# Recognizing a SUKH-3 domain with a helical minibinder

The target is a SUKH-3 domain-containing protein from Actinokineospora spheciospongiae, and the sequence used may be a single domain of it. The site comprises a helical stretch near its C-terminus, together with neighboring strands and loops. The binder is a 90-residue minibinder that faces this site with its second and third helices.

Target sequence: MEEDPHKLSVEAEALLREFGWFSGRVVPTDGWEQLLASNGFVMHNAARQFLAEFGGIEIPYPLPTANRGKMALSLNPTSACHDDSVYEFLSDEAGVPVYPIGDVDCRTDYLGIAEDGSVYAGLDAFTRLGDSPRQALEVLLLAIAEMYSRVRG

Starting binder sequence: MSLKEYFEELYEEFIDELFEVFESGDEDAEELIEVFEERLEEAVERIEEFMEENGIDEDDEDYLSDEDIEMYYGPSLFKFLILKNINKQN

The predicted pose of the binder on its target:
């Protein structure tokens, strides 16, 4: 398995481990590939590697008020089946095919990965989260960790 | 004014305030989160009051629970925190 040249910070890695990641994690990706192929997506190697390591992890982020735990970063590509036009937009803006790797808040904000490992989001507009999976995960996980530090003291 | 229109108006005010905090500070996450907490709590109170005054109860299809409001507002805070973290990496 070829390593991403970026490293997660201690804080980001700890959060990821809390919700099921571990070094050497591998999960099957063929079910996602088959489903998304029926919706016109072609899984490239970077997407396969991302989903094999991180796929299926769901990290709820706390809200600072009375209602808790309903919103999550979901590293599950299947929500794309409901909103494939967002990935057409992301691919056009990136200039390359972008494959689904997850979403935030039940398909409000979609995440995708290009063949070179760069990661993009549809957070109101086209946003490049990082040059690599771990760089993008660092950005996302630290935002969640900041929300947790407020709630947990 | 309908509940939908009122909600959208409150949400726009909320976004404008978060954006001002994001642009004006040294991008400390603490200030963004504090403003989010205060404005969300206020929005919940104002929407509940609006619904009570207009006879919109939990059987109404337009009813907004605290959870509904929070789930709508929450991604905006997350988005600003993400943008802050991207800027720090540059």
């Amino acid at each position: 398995m070829e390593e991403d040249p970026h490293k997660l910070s201690v804080e980001a890695e700890a959060l990821l481990r809390e919700f099921g990641w571990f070094s050497g994690r591998v999960v099957p990706t063929d079910g996602w590939e088959q489903l998304l192929a029926s919706n016109g997506f072609v899984m490239h190697n970077a997407a396969r590697q991302f989903l094999a390591e991180f796929g299926g992890i769901e990290i709820p982020y706390p809200l600072p008020t009375a209602n808790r735990g309903k919103m999550a970063l979901s590293l599950n590509p299947t929500s794309a089946c409901h909103d494939d036009s967002v990935y057409e937009f992301l691919s056009d803006e990136a200039g390359v095919p972008v494959y689904p790797i997850g979403d935030v808040d039940c398909r409000t904000d979609y995440l995708g990965i290009a063949e070179d490992g760069s990661v993009y989001a549809g957070l109101d507009a086209f946003t490049r989260l990082g040059d690599s999976p771990r760089q993008a995960l660092e950005v996302l996980l630290l935002a969640i960790a900041e929300m947790y530090s407020r709630v947990r003291g | 004014m309908s509940l939908k229109e009122y909600f959208e108006e409150l949400y726009e005010e909320f976004i404008d305030e978060l954006f001002e905090v994001f642009e004006s500070g040294d991008e400390d996450a603490e200030e963004l989160i504090e403003v989010f907490e205060e404005r969300l709590e206020e929005a919940v109170e104002r929407i509940e009051e609006f619904m009570e005054e207009n006879g919109i109860d939990e059987d109404d299809e337009d009813y907004l629970s605290d959870e509904d409001i929070e789930m709508y507002y929450g991604p905006s805070l997350f988005k600003f925190l993400i943008l802050k973290n991207i800027n720090k990496q540059n």

Every structure and outcome here is a computational prediction, and none comes from an assay. In each round, a script edits the best design so far, and the variant is compared with that design.

## Round 1: I33->E

On the matter of I33->E, in the binder's second helix, predicted binding suffers greatly. I33 rests against target E146 and R150, whereas the glutamate variant cannot be placed on the target with confidence, so its contacts are unknown. Plausibly, the position needs a nonpolar surface to lie along those long side chains, and a carboxylate is repelled by target E146. I33 stays.

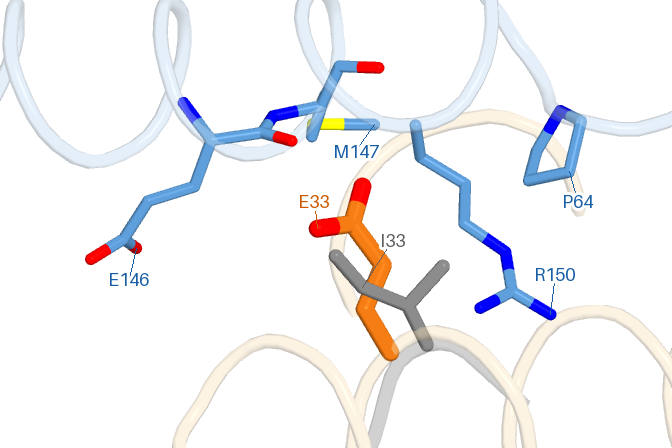
I33->E, laid onto the earlier design's pose near target E146, M147 and R150, with the old side chain gray, the new one orange and target residues blue. In every panel, a dashed line is a polar contact in that particular model; the text counts only contacts that most of the models share.

## Round 2: F78->M

Judged against the best design so far, F78->M in the third helix confers improved predicted binding. F78 occupies a hydrophobic patch made of target Y61, V104, L140, A143 and I144. Methionine keeps most of these partners, trading L140 for M147, while binder P75 picks up target T108. A flexible chain may follow this surface better than a rigid ring does. M78 is carried forward.

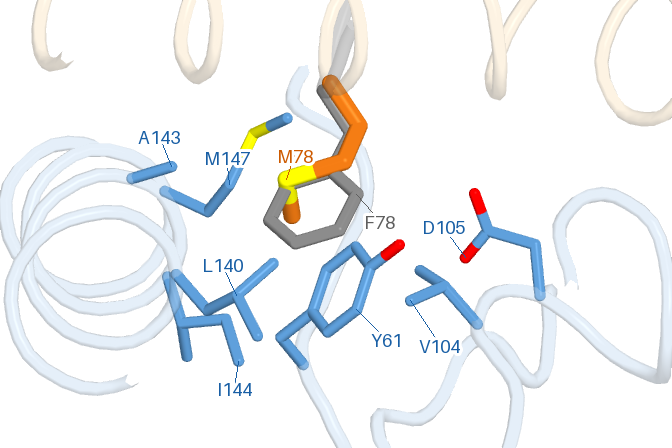
F78->M among target Y61, V104, L140, A143, I144 and M147.

## Round 3: G74->R

Following G74->R, the binder's predicted affinity decreases. G74, in the third helix, only grazes target L63, while arginine reaches target Y61, L63 and M147. However, the pose shifts: binder E37 leaves target P64, and binder M71 and P75 both leave the target's own M71. The absence of a side chain probably lets the helix sit close, so G74 is retained.

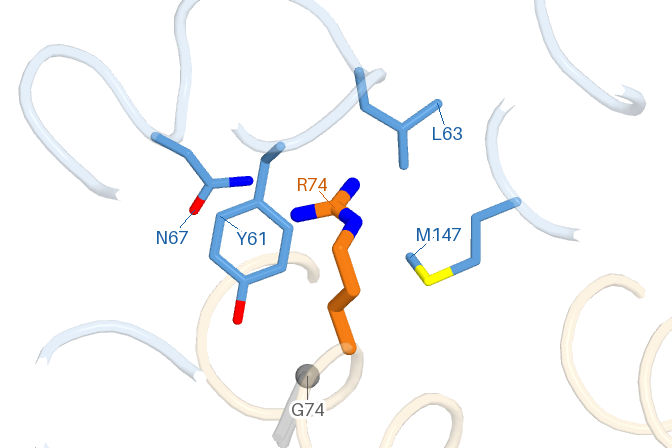
G74->R near target Y61, L63 and M147.

## Round 4: M71->I and P75->W

With M71->I and P75->W together, predicted binding is essentially unaffected. In the third helix, binder M71 lies against target G69 and M71, and P75 against target M71, D105 and T108. Both replacements merely brush the target, although binder Q89 gains contact with target V139. Even the large indole ring finds no snug place here. Neither edit is kept.

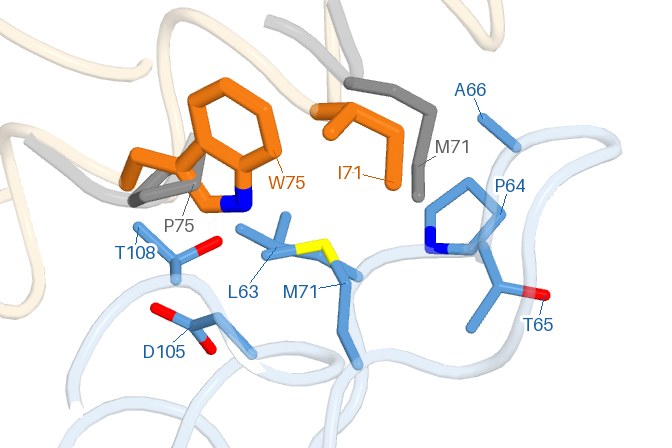
M71->I and P75->W near target L63, M71, D105 and T108.

## Round 5: I86->W

Against the best design so far, I86->W confers greatly diminished predicted binding. I86, late in the third helix, sits on target L129 and V139. Tryptophan keeps both and adds a hydrogen bond to the backbone of target R128. Elsewhere, binder I33 loses target E146, P75 loses target D105, and Q89 loses its hydrogen bond to target Q135. The bulky ring may gain its local bond by unsettling the wider interface. I86 stays.

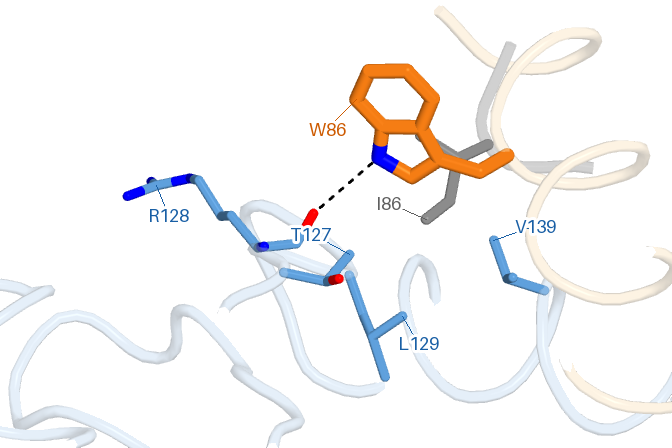
I86->W beside target R128, L129 and V139.

## Round 6: P75->Q

After P75->Q, computed affinity increases. Glutamine keeps proline's contacts with target M71 and D105, though not with T108. Binder K84 forms a salt bridge with target E146 and E70 gains target P64, while E37 loses P64 and I82 loses target V139.

Removing proline restores a backbone amide to the third helix, but tryptophan does that too and brings no gain in round 4, albeit with a second edit. A slender polar side chain may therefore be what suits this partly polar surface. Q75 is carried forward.

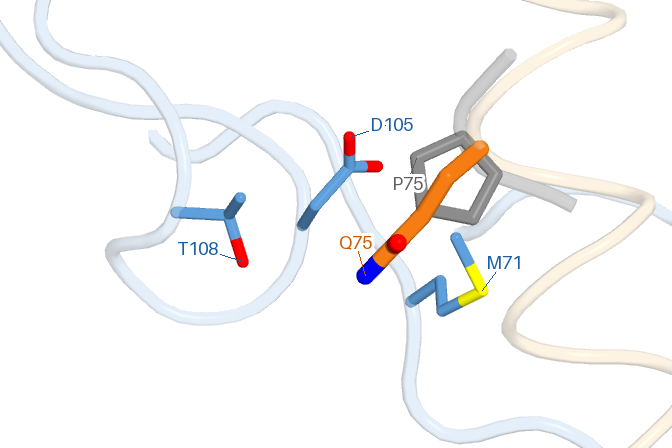
P75->Q beside target M71, D105 and T108.

## Round 7: K79->Y and Q89->H

On the matter of K79->Y and Q89->H, both in the third helix, predicted binding suffers. K79 makes a salt bridge with target D124, whereas tyrosine only skims target A125 and T127. Q89 hydrogen-bonds to target Q135 and touches V139, whereas histidine rests on target E138 instead. Binder M71 and Q75 also lose target M71. The lost polar pairings are a likely cause, but the cost cannot be assigned to either edit. Both are dropped.

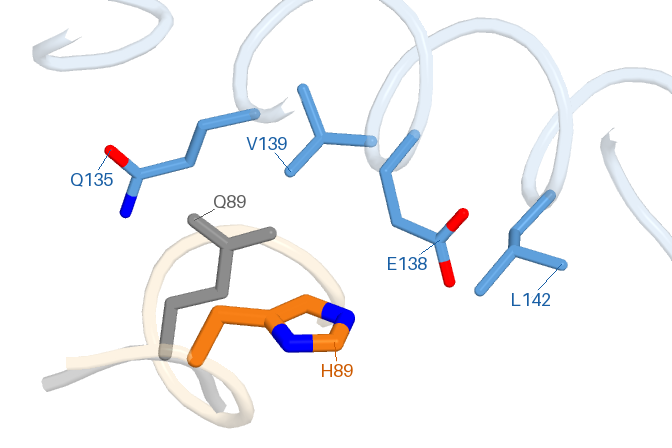
Q89->H near target Q135, E138, V139 and L142.

## Round 8: V44->I

Judged against the best design so far, V44->I confers no appreciable change in predicted binding. Neither side chain at this second-helix position makes lasting contact with the target. Some distant contacts rearrange, including a new hydrogen bond from binder Q75 to target T108, without net benefit. V44 remains.

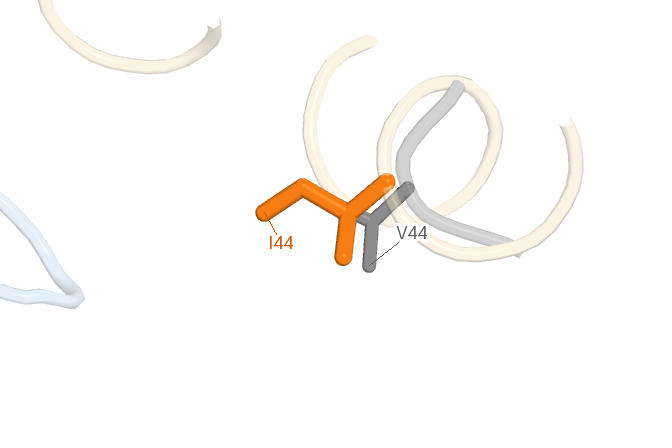
V44->I, with no target residue close enough to be drawn.

## Round 9: I33->L

Predicted affinity following I33->L is roughly maintained. In the current model I33 leans on target R150, and leucine spreads across target E146, M147 and R150. Set beside the glutamate of round 1, this suggests that aliphatic character matters more than the position of the branch. The broader contact brings no clear gain, so I33 stays.

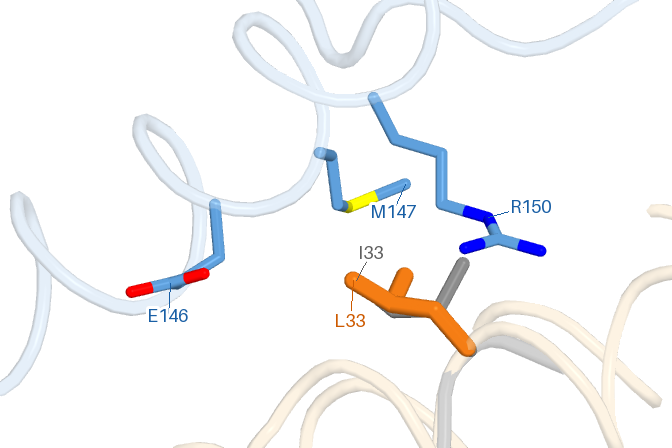
I33->L against target E146, M147 and R150.

## Round 10: L81->A and N85->H

With L81->A and N85->H, predicted binding suffers severely. Both positions lie in the third helix, facing the target's C-terminal helical stretch. L81 covers target A143 and M147, but alanine reaches only A143. Histidine keeps the contacts of N85 with target V139 and L142 and adds A143, exchanging a hydrogen bond to the V139 backbone for one to target E146.

Other contacts reshuffle, with binder E30 losing a salt bridge to target R150. Thinner hydrophobic packing and crowding by the ring are both possible causes, and this round cannot separate them. Neither edit is kept.

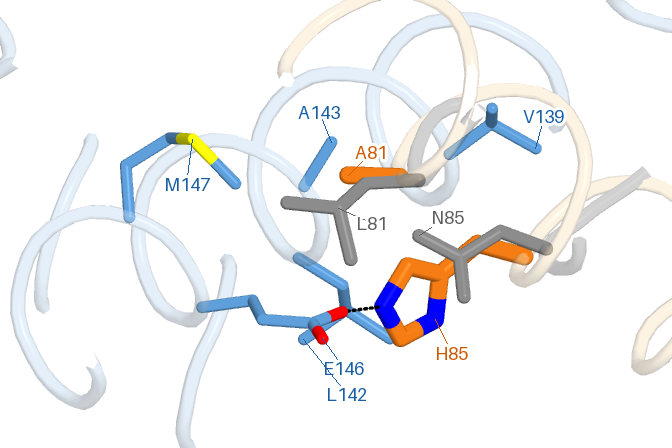
L81->A and N85->H facing target V139, L142, A143, E146 and M147.

## Round 11: I82->R and N85->V

Compared with the best design so far, I82->R with N85->V confers improved predicted binding. I82, in the third helix, touches target L140. Arginine instead lies along target V139 and forms a salt bridge with target D105, using both its hydrocarbon stem and its charged tip. Valine gives up the hydrogen bond from N85 to the target backbone but still rests on target V139 and L142, a suitably nonpolar pair.

Binder Q75 also gains a hydrogen bond to target T108, and binder M71 reaches target C106, while M78 loses target M147. The gain belongs to the two edits jointly, and both are carried forward.

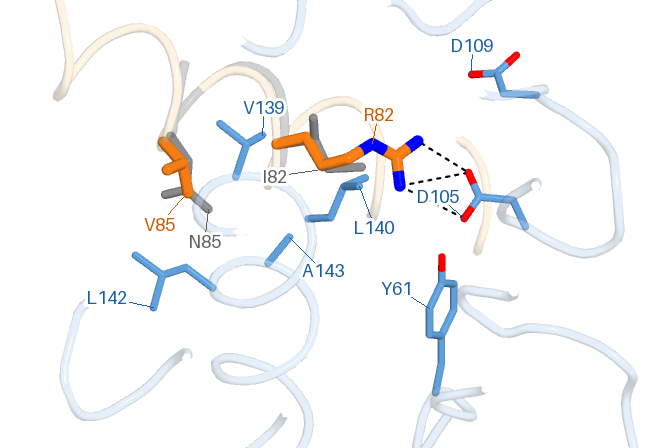
I82->R and N85->V near target D105, V139, L140 and L142.

## Round 12: V85->T

Following V85->T, modelled affinity is about the same. Threonine keeps valine's contact with target V139 and swaps L142 for E138. The two side chains are similar in shape, which suggests that a compact residue serves here with or without a hydroxyl. V85 is retained.

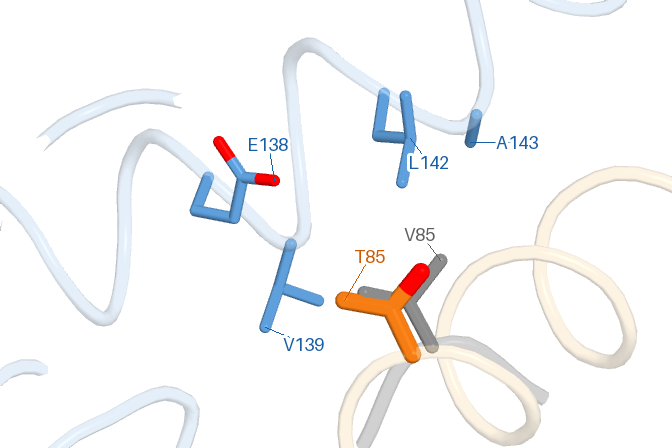
V85->T near target E138, V139 and L142.

## Round 13: K79->Q

As for K79->Q, predicted binding is largely unaffected. By this stage K79 has only glancing contact with target D105, T108, D109 and D124. Glutamine hydrogen-bonds to target D124 and lies against A125. A positive charge thus appears dispensable in this design when a neutral hydrogen-bond donor takes its place. K79 stays.

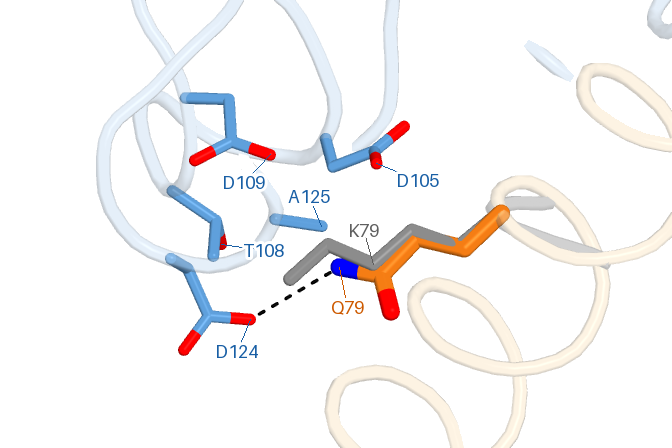
K79->Q near target D105, D109, D124 and A125.

## Round 14: L77->F

Judged against the best design so far, L77->F confers diminished predicted binding. Both side chains reach from the third helix to target M147. With phenylalanine, binder V85 gains target A143, but binder F36 loses target P64. The ring may disturb neighboring packing, though the contacts offer no clear explanation. L77 is kept.

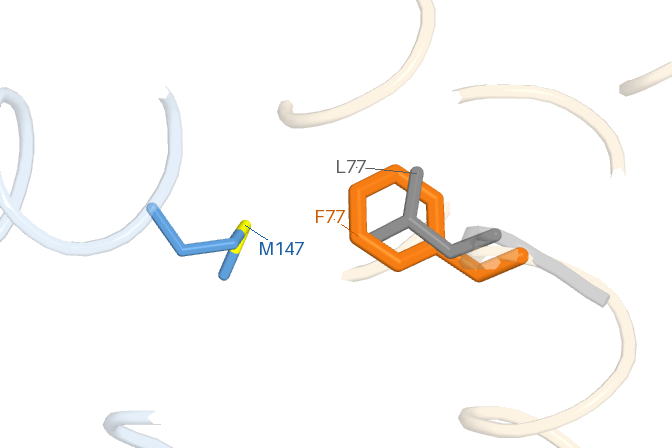
L77->F beside target M147.

## Round 15: E37->D

Expected affinity following E37->D holds about level. Both acids form a salt bridge from the second helix to target R150, whose long, flexible side chain can presumably accommodate the shorter partner. Binder F36 loses target P64 while E70 gains it. E37 remains.

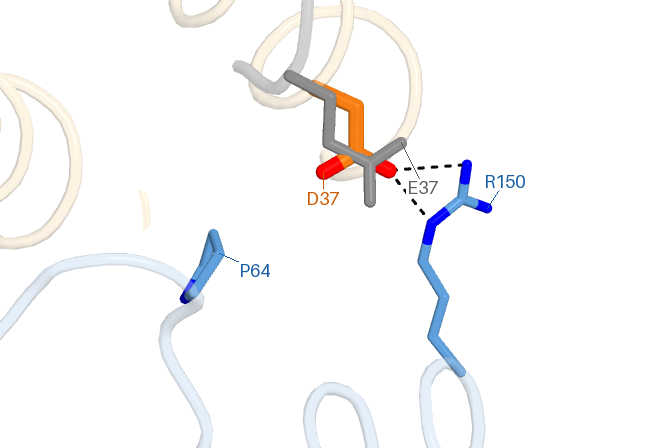
E37->D near target P64 and R150.

## Round 16: F36->L and M78->L

On the matter of F36->L and M78->L, predicted binding suffers. F36, in the second helix, covers target loop residues L63 and P64, whereas leucine just grazes target L63 and M147. L78 keeps methionine's contacts with target Y61, A143 and I144 and adds M147. Binder I33 loses target M147, and binder M71 loses target M71. Poorer coverage of the loop is one plausible cause, but a poorer fit of the branched L78 is another. Both edits are dropped.

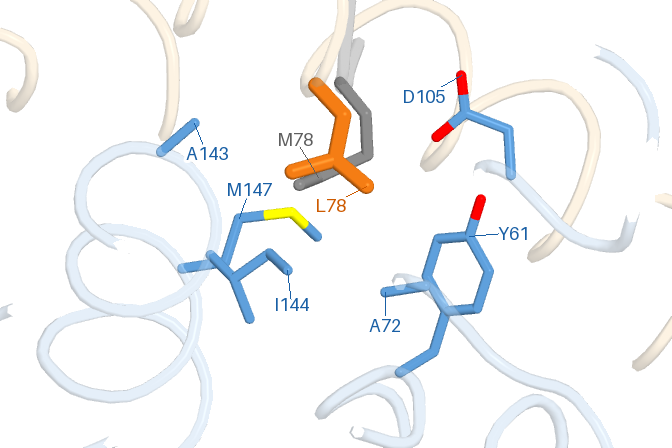
M78->L among target Y61, A143, I144 and M147.

## Round 17: E34->D and E41->N

Against the best design so far, E34->D with E41->N confers no clear change in predicted binding. Both sit in the second helix. E34 is only marginally in touch with target R150, while aspartate forms a salt bridge to it. Position 41 has no persistent target contact in either form. The new bridge may add little because binder E37 already pairs with that arginine. Neither edit is adopted.

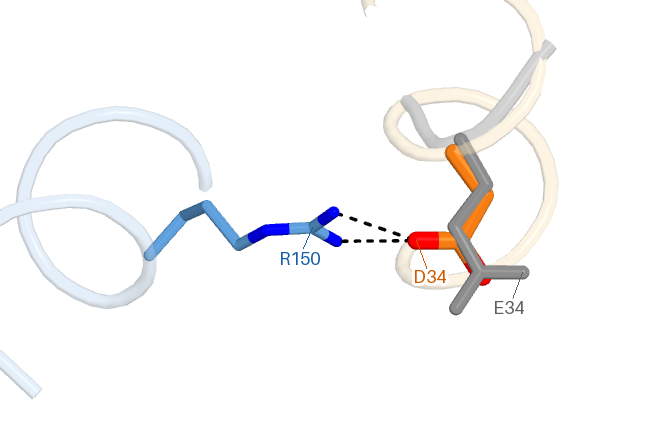
E34->D beside target R150.

## The final design

The best design overall is the one from round 11, carrying P75->Q, F78->M, I82->R and N85->V, all in the third helix. It is predicted to bind far better than the starting design, and its interface is modelled with confidence.

Final binder sequence: MSLKEYFEELYEEFIDELFEVFESGDEDAEELIEVFEERLEEAVERIEEFMEENGIDEDDEDYLSDEDIEMYYGQSLMKFLRLKVINKQN

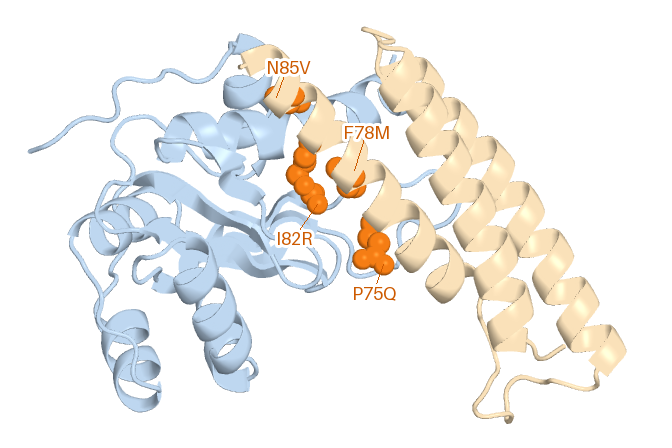
The whole final complex, with the target pale blue, the binder pale orange and the side chains that differ from the start as orange spheres.

## What this target wants from a binder

The predictions favor a well-fitted nonpolar center, supplied mainly by the binder's third helix. Methionine is preferred to phenylalanine at binder position 78, against target Y61, A143 and I144. Binder L77 and L81 cover target M147, while I86 and a compact valine or threonine at 85 meet target V139. From the second helix, isoleucine or leucine at 33 lies along target E146, M147 and R150, and F36 covers target L63 and P64.

Around this center, the models favor flexible polar side chains. Binder Q75 hydrogen-bonds to target T108, and E70 to target T65. Binder R82, favored jointly with V85, pairs with target D105, and either acid at 37 pairs with target R150. Binder position 79 accepts lysine or glutamine.

The predictions argue against glutamate at binder position 33, arginine in place of G74, and large rings at 77 or 86. They also disfavor the paired edits at 81 and 85, at 79 and 89, and at 36 and 78 described above, without isolating the cause in any pair. An added hydrogen bond or salt bridge is no guarantee of better predicted binding, particularly when the side chain that makes it disturbs contacts elsewhere.